Scientist: How does a small protein grip a surface where exposed hydrophobic side chains lie among arginines, a lysine and glutamates? That is the problem this site on a bacterial DUF4258 domain-containing protein poses for a minibinder.

The target sequence is: MLLEPLRPPETKKLIRKILSEGIVTYAQPHAEERMRERDISTVDCVNVLRGGKVAEGEQENGTWRYRVYTGRMCVVVRFESETILQVLTAWRVK

The starting binder is: QNLKDLKKVIVYLKLFDDETGEYEWIPYPGIYDKKEDKIYTKIGVLLPKEIGAFNVKIEIIDQ

Folding the sequences together gives this model.
Amino acid sequence: MLLEPLRPPETKKLIRKILSEGIVTYAQPHAEERMRERDISTVDCVNVLRGGKVAEGEQENGTWRYRVYTGRMCVVVRFESETILQVLTAWRVK
Amino acid sequence: QNLKDLKKVIVYLKLFDDETGEYEWIPYPGIYDKKEDKIYTKIGVLLPKEIGAFNVKIEIIDQ
């Protein structure tokens, strides 16, 4: 059981651990297809998640969510567990 | 028949490691579904069209 919110350094560390040892899921049926319609692939998301800056957590609808940014893209995630990271949405900046 | 359409692969993604300051190739084992032209991995579904020579290498593991 995670004690949320995580601060940005802890969030980054957990994201990197999950990218290495865990599972990344994508919200709702066909969330991956909807992102691809926006020209955003799963590879794009992973690149941002590994190399991007992590913001402080934001609580929405009773769950904690975390933005991960580069100069070109933002990905929003939540932790389903210590081993499962869920991508909620992503968009290109500019 | 589904098993005949599935192949084990390793997809190598070129990812930045901010601890070393270098890019490195990170392996993700996956299952290539020939019929759907998709690769299923623990980090999501990868499409061959999205896999370019710059960021990805694919190794087919047969048996």

Colleague: All structures and binding effects here are computed, and none has been checked by experiment. Each mutant is compared with the working design, meaning the best so far.

Scientist: Take p.Glu19Arg with p.Lys42Glu, both in binder loops. Glu19 grazes target Arg16, and Lys42 pairs backbone to backbone with target Val24. What happens?

Colleague: The mutant is predicted to bind far worse, with no reliable placement. The reversed charges may be repelled by target Arg16 and Glu21, though their effects cannot be separated.

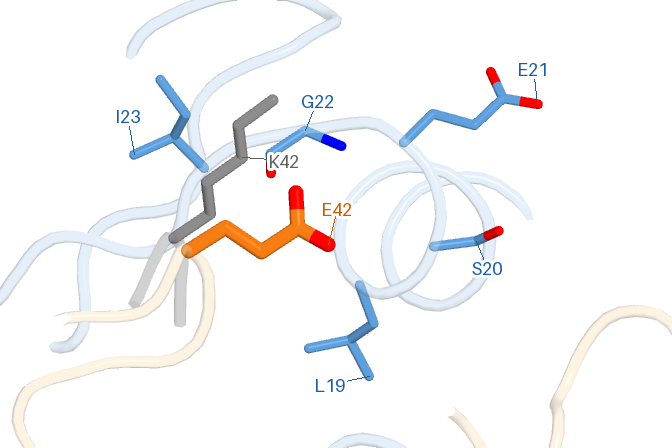
Binder p.Lys42Glu is overlaid on the earlier pose near target Glu21 and Gly22, with the old side chain gray, the new one orange and target residues blue. The close-ups each come from a single predicted structure, whose polar contacts are dashed; the text follows the consensus of the predictions, so the two can differ.

Scientist: What about p.Phe16Tyr with p.Tyr28Val? In strand 1, binder Phe16 hydrogen-bonds through its backbone to target Arg50; in strand 2, Tyr28 bonds to the target's Leu19 backbone.

Colleague: Predicted affinity is about the same, so neither is kept. Binder Tyr16 adds a backbone bond to target Asn47 and rests against Gly51, perhaps offsetting the bond that binder Val28 cannot make.

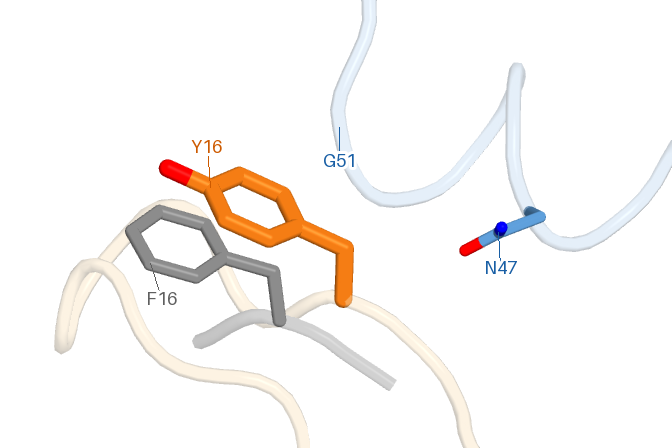
Binder p.Phe16Tyr is shown with target Asn47 and Gly51.

Scientist: And p.Lys38Leu with p.Leu46Tyr? Binder Lys38, in strand 3, has no lasting contact, while Leu46, in strand 4, brushes target Arg36, Thr42 and Val43.

Colleague: That is computed to be highly unfavorable, and no convincing complex forms. Tyrosine's hydroxyl may suit this spot poorly, or losing the lysine may matter indirectly.

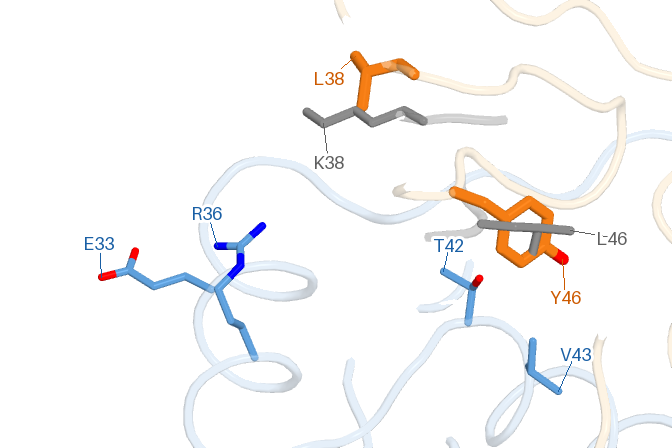
Binder p.Leu46Tyr and p.Lys38Leu appear with target Arg36, Thr42 and Val43.

Scientist: Consider p.Glu19Asn with p.Ile43Asn. Binder Glu19 skims target Arg16. Binder loop residue Ile43 lies against target Val24 and Val46, its backbone bonding to Tyr26.

Colleague: Predicted affinity is much lower, and the binding mode is uncertain. A polar amide probably substitutes poorly for hydrocarbon between valines, although the other substitution may contribute.

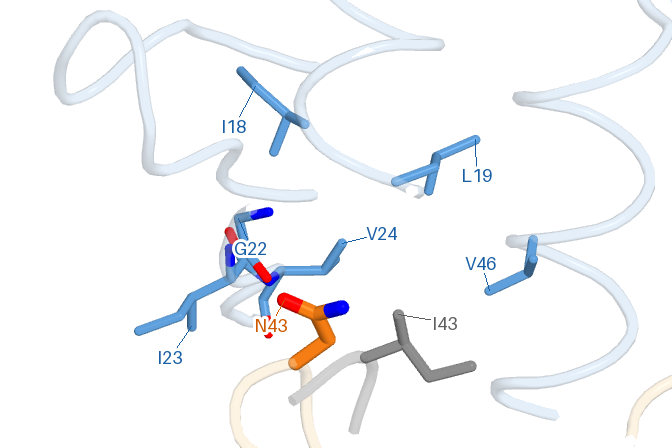
Binder p.Ile43Asn is overlaid on the earlier pose beside target Val24 and Val46.

Scientist: How about p.Leu47Met with p.Glu50Asp? In this binder loop, Leu47 leans on target Arg36, while Glu50 forms a salt bridge with that arginine and touches target Ser41.

Colleague: By the score, it is comparable. Binder Met47 and Asp50 preserve both interactions with the arginine, which may be why losing the serine contact costs little.

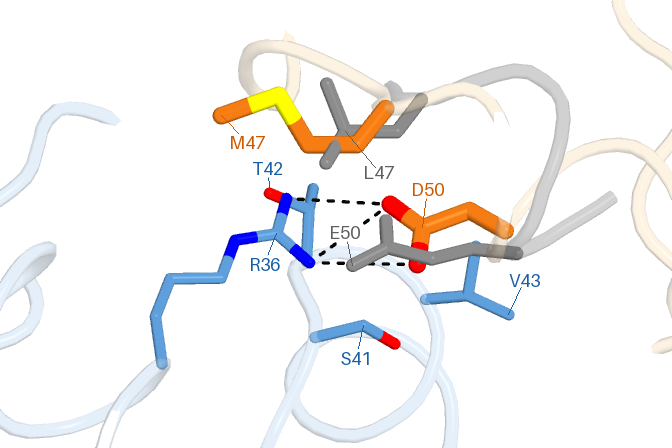
Binder p.Glu50Asp and p.Leu47Met are shown near target Arg36 and Ser41.

Scientist: Then p.Phe16Asp with p.Glu50Tyr? The original residues provide the backbone bond to target Arg50 and the bridge to target Arg36, respectively.

Colleague: This mutant is predicted to bind far more weakly and cannot be placed with confidence. Tyrosine cannot form that salt bridge, and aspartate may destabilize the binder's strand.

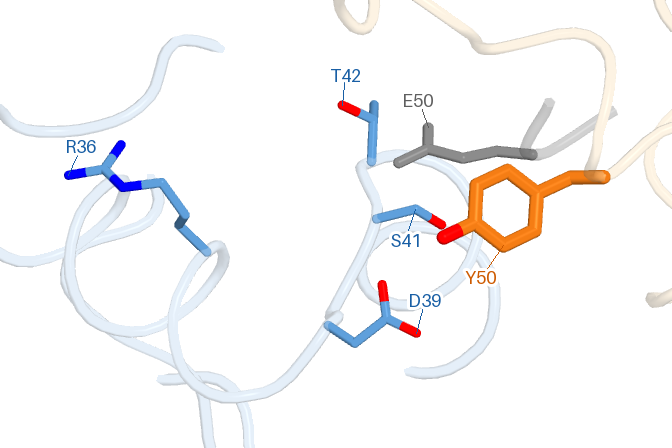
Binder p.Glu50Tyr appears beside target Arg36, Asp39 and Ser41.

Scientist: What of p.Leu15Arg with p.Asp18Glu? Binder Leu15, in strand 1, sits against target Val46 and Arg50. Binder Asp18, in a loop, pairs with target Lys12 and Arg16.

Colleague: It is far inferior by the score, with no dependable pose. Plausibly, arginine brings positive charge to a partly hydrophobic, already positive patch; the longer acid might also fit poorly.

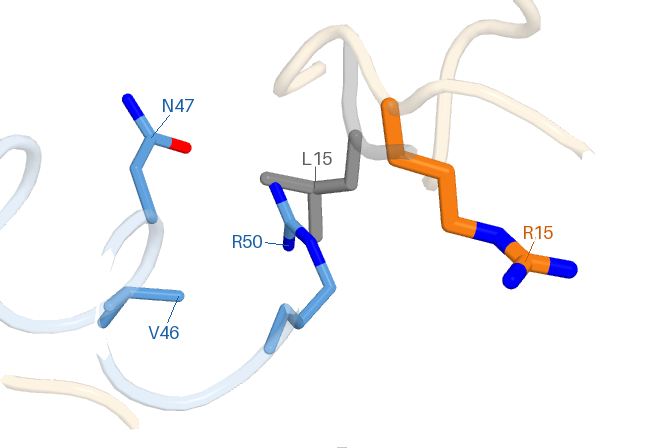
Binder p.Leu15Arg is shown with target Val46, Asn47 and Arg50.

Scientist: And p.Asp17Gln with p.Gly44Asn? Binder Asp17, in strand 1, bridges target Arg16 and Arg50. Binder Gly44, in strand 4, lightly touches target Val24, Tyr26, Glu32 and Thr42.

Colleague: The pair is computed to be strongly unfavorable, leaving the complex unresolved. Glutamine lacks the charge for those bridges, and there may be little room for a side chain at the glycine.

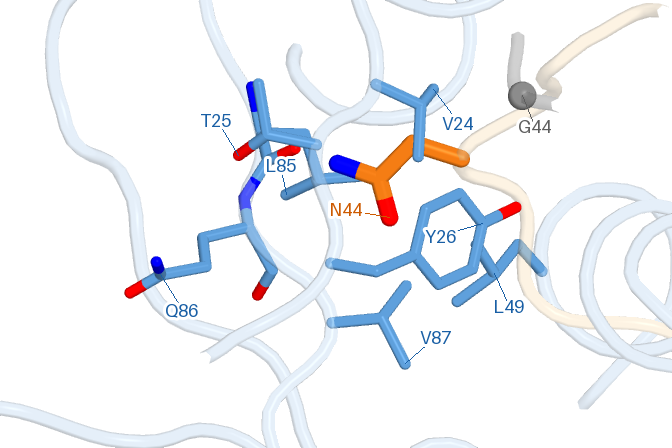
Binder p.Gly44Asn is overlaid on the earlier pose near target Val24 and Tyr26.

Scientist: Suppose p.Gly44Tyr comes with p.Leu46Ile, replacing strand 4 residues that both graze target Thr42.

Colleague: The mutant is predicted to bind much worse, without a trustworthy placement. Crowding at the glycine would explain this and the previous mutant, but neither isolates it.

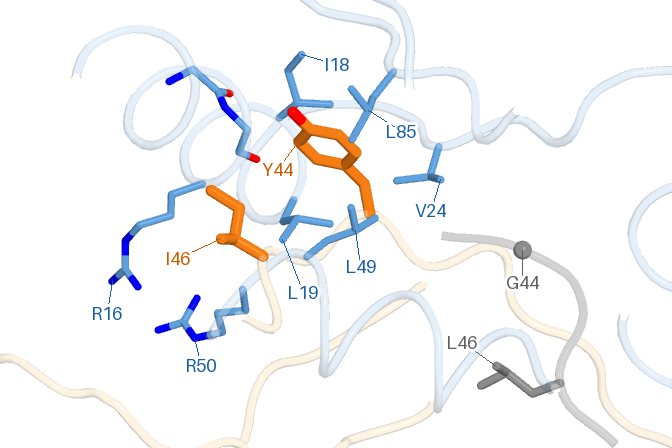
Binder p.Gly44Tyr and p.Leu46Ile are overlaid on the earlier pose, with target Ile18, Leu19 and Val24 drawn.

Scientist: What about p.Lys14Ala with p.Leu46Val? Binder Lys14, in strand 1, just reaches target Asn47, and binder Leu46 skims target Arg36, Thr42 and Val43.

Colleague: Predicted affinity hardly moves. Both replacements remain marginal contacts, so presumably little is at stake, although binder Phe16 loses its backbone bond to target Arg50.

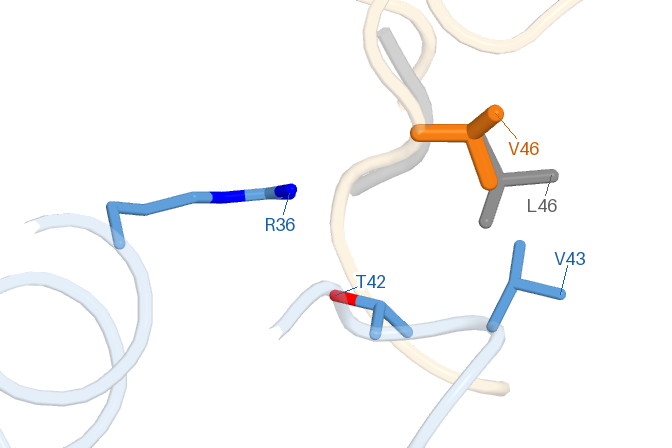
Binder p.Leu46Val appears with target Arg36, Thr42 and Val43.

Scientist: How does p.Lys38Leu fare with p.Lys42Ala? The first lysine has no stable target partner; the second makes the backbone pairing with target Val24.

Colleague: It is predicted to bind more weakly, so the starting binder remains the working design. Binder Ala42 retains the pairing, suggesting that the cost lies in losing one or both lysine side chains.

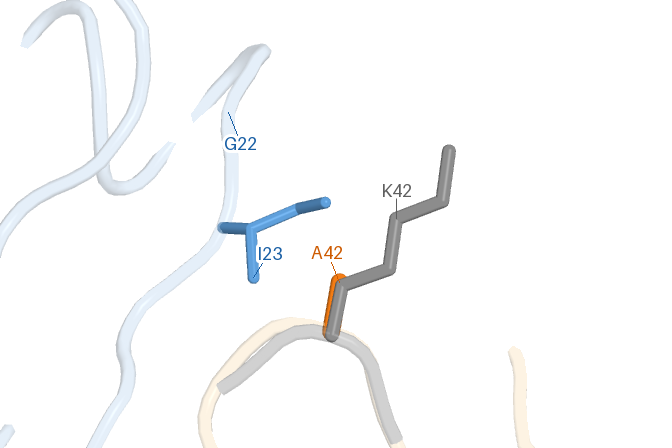
Binder p.Lys42Ala is shown beside target Gly22 and Ile23.

Scientist: And p.Lys42Arg with p.Phe54Tyr? That changes the same partner of target Val24, plus a binder loop residue without lasting contact.

Colleague: This mutant is predicted to bind better, and both substitutions enter the working design. Binder Arg42 keeps the pairing, lies against target Glu21 and hydrogen-bonds to the backbone of target Leu19, Ser20 and Gly22. Its guanidinium probably caps that helix end. Binder Tyr54 still has no steady partner, but an indirect contribution remains possible.

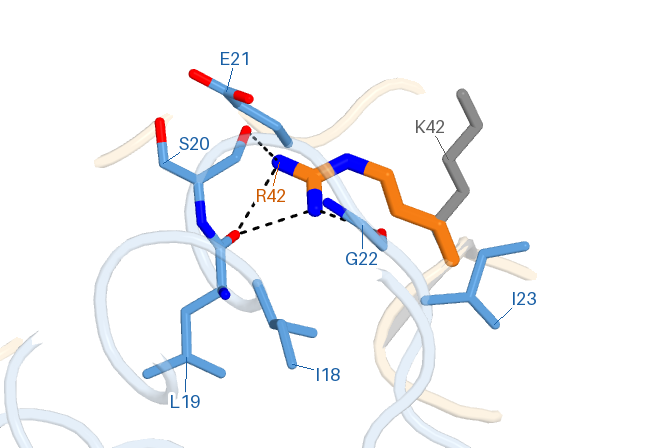
Binder p.Lys42Arg appears with target Leu19, Ser20, Glu21 and Gly22.

Scientist: From there, what about p.Glu19Asp with p.Leu46Phe? Binder Glu19 now forms a salt bridge with target Arg16, and binder Leu46 rests on target Val43.

Colleague: It is level by the score, and neither is kept. Binder Phe46 covers target Thr42 and Val43, while the shorter binder Asp19 loses its bridge. Gain and loss may cancel.

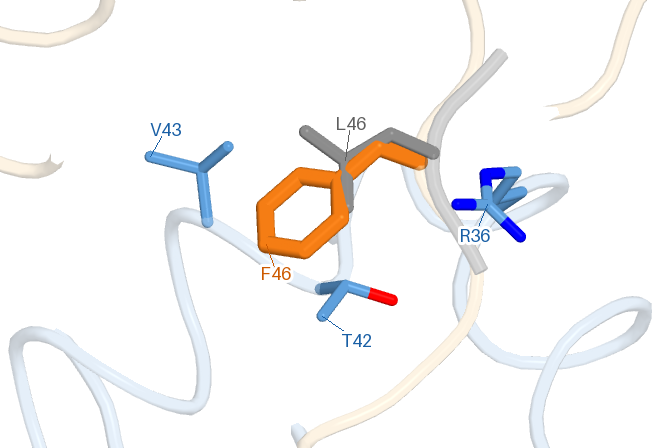
Binder p.Leu46Phe is shown near target Arg36, Thr42 and Val43.

Scientist: Take p.Glu50Asp with p.Ala53Tyr. Binder Glu50 engages target Arg36 and Ser41, whereas binder loop residue Ala53 has no regular contact.

Colleague: Predicted affinity is far lower, with no credible pose. Aspartate is tolerated alongside p.Leu47Met, so context seems to matter, but the contacts do not explain how.

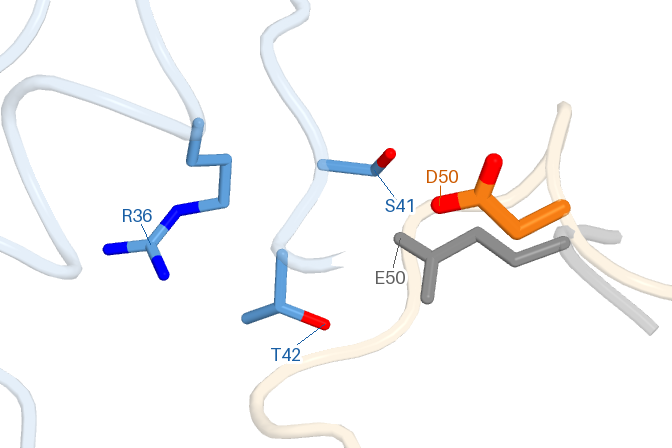
Binder p.Glu50Asp appears beside target Arg36, Ser41 and Thr42.

Scientist: What if p.Ala53Tyr accompanies p.Leu46Phe? The alanine has no steady partner, and the leucine touches target Val43.

Colleague: That is computed to be roughly neutral, and the working design stands. Binder Phe46 again adds target Thr42, while binder Tyr53 makes no lasting contact. The tyrosine is apparently tolerable in some combinations.

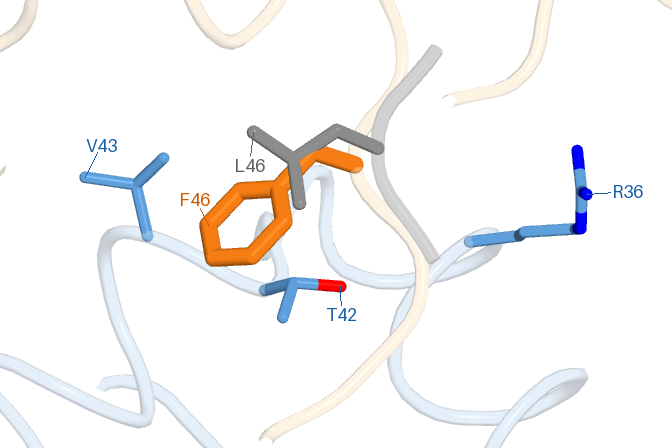
Binder p.Leu46Phe is drawn with target Arg36, Thr42 and Val43.

Scientist: And p.Ile26Asp with p.Leu46Gln? Binder Ile26, in strand 2, lies against target Arg50, and binder Leu46 against target Val43.

Colleague: It is predicted to bind far worse. Binder Asp26 bridges to target Arg50 and binder Gln46 hydrogen-bonds to target Thr42, but binder Asp17 loses its hold on that arginine. The new polar contacts probably fail to repay the lost packing and displaced bridge.

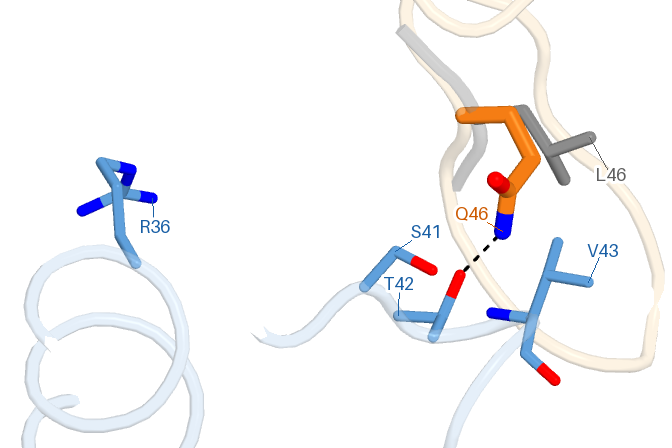
Binder p.Leu46Gln is shown beside target Thr42 and Val43.

Scientist: How about p.Ile43Val with p.Leu46Phe? The isoleucine contacts target Val24, Val46 and Tyr26, and the leucine contacts target Val43.

Colleague: The mutant is predicted to bind more tightly and becomes the working design. Binder Val43 retains the isoleucine's contacts, binder Phe46 spans target Thr42 and Val43, and binder Leu13 reaches target Val46. Since the other phenylalanine mutants are neutral, the smaller valine may help the surfaces settle together, though it is never assessed alone.

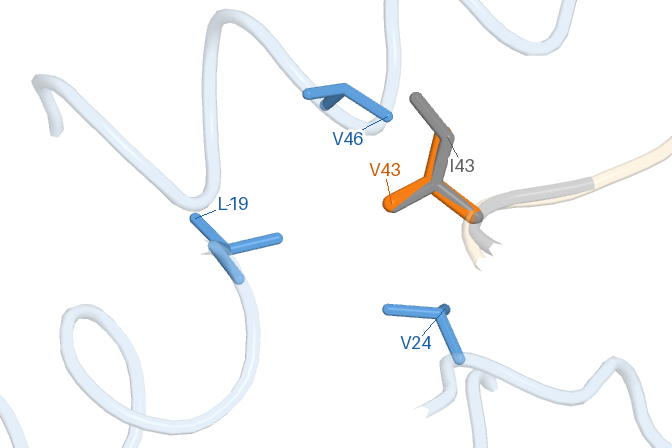
Binder p.Ile43Val appears with target Leu19, Val24 and Val46.

Scientist: What of p.Leu15His with p.Glu50Asn? Binder Leu15 nestles against target Val46, Asn47 and Arg50, and binder Glu50 bridges to target Arg36.

Colleague: It is greatly inferior by the score. Binder His15 still touches target Val46 and Arg50, but binder Asn50 only meets target Ser41, and binder Asp17 loses target Arg50. The missing salt bridges are a likely cause.

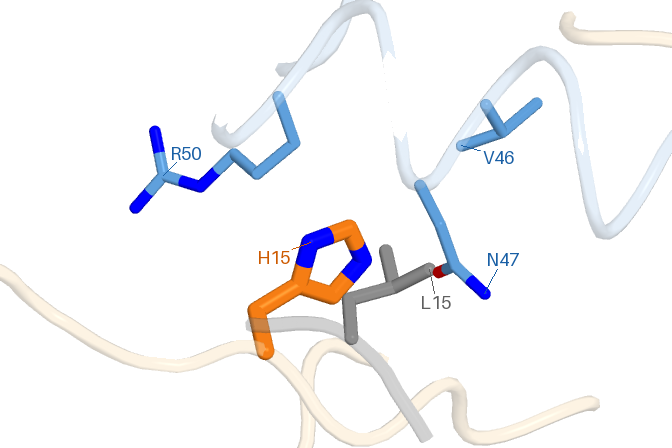
Binder p.Leu15His is shown near target Val46, Asn47 and Arg50.

Scientist: Which design is best overall?

Colleague: The one carrying p.Lys42Arg, p.Ile43Val, p.Leu46Phe and p.Phe54Tyr. It is predicted to bind far better than the start, with a confidently modelled interface.

Its sequence is: QNLKDLKKVIVYLKLFDDETGEYEWIPYPGIYDKKEDKIYTRVGVFLPKEIGAYNVKIEIIDQ

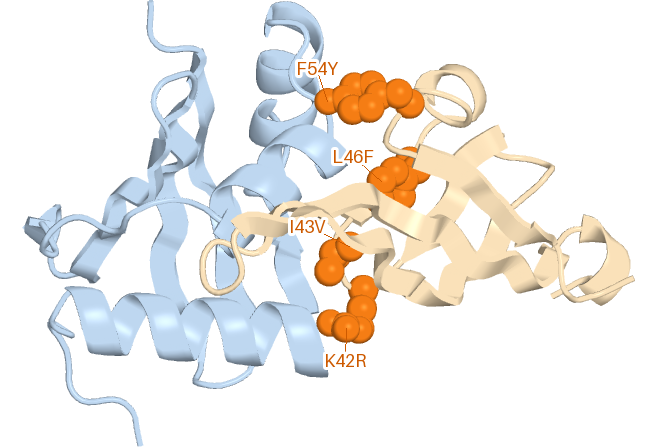
The final complex shows the target in pale blue and the binder in pale orange, with side chains that differ from the start as orange spheres.

Scientist: So what does this target want from a binder?

Colleague: The predictions favor a hydrophobic center, with binder Leu13, Leu15, Val43 and Phe46 covering the target's Val24, Val43 and Val46. Around it, they favor acids at binder positions 17, 18, 19, 24 and 50, facing target Lys12, Arg16, Arg36 and Arg50. Binder positions 16, 42, 43 and 45 supply backbone hydrogen bonds, and arginine at 42 also reaches the target's helix end.

Because substitutions come in pairs, individual rules remain inferences. Still, the predictions argue against neutralizing the bridging acids, enlarging binder Gly44, removing the positive charge at binder position 42, or putting polar side chains at binder positions 15, 43 and 46.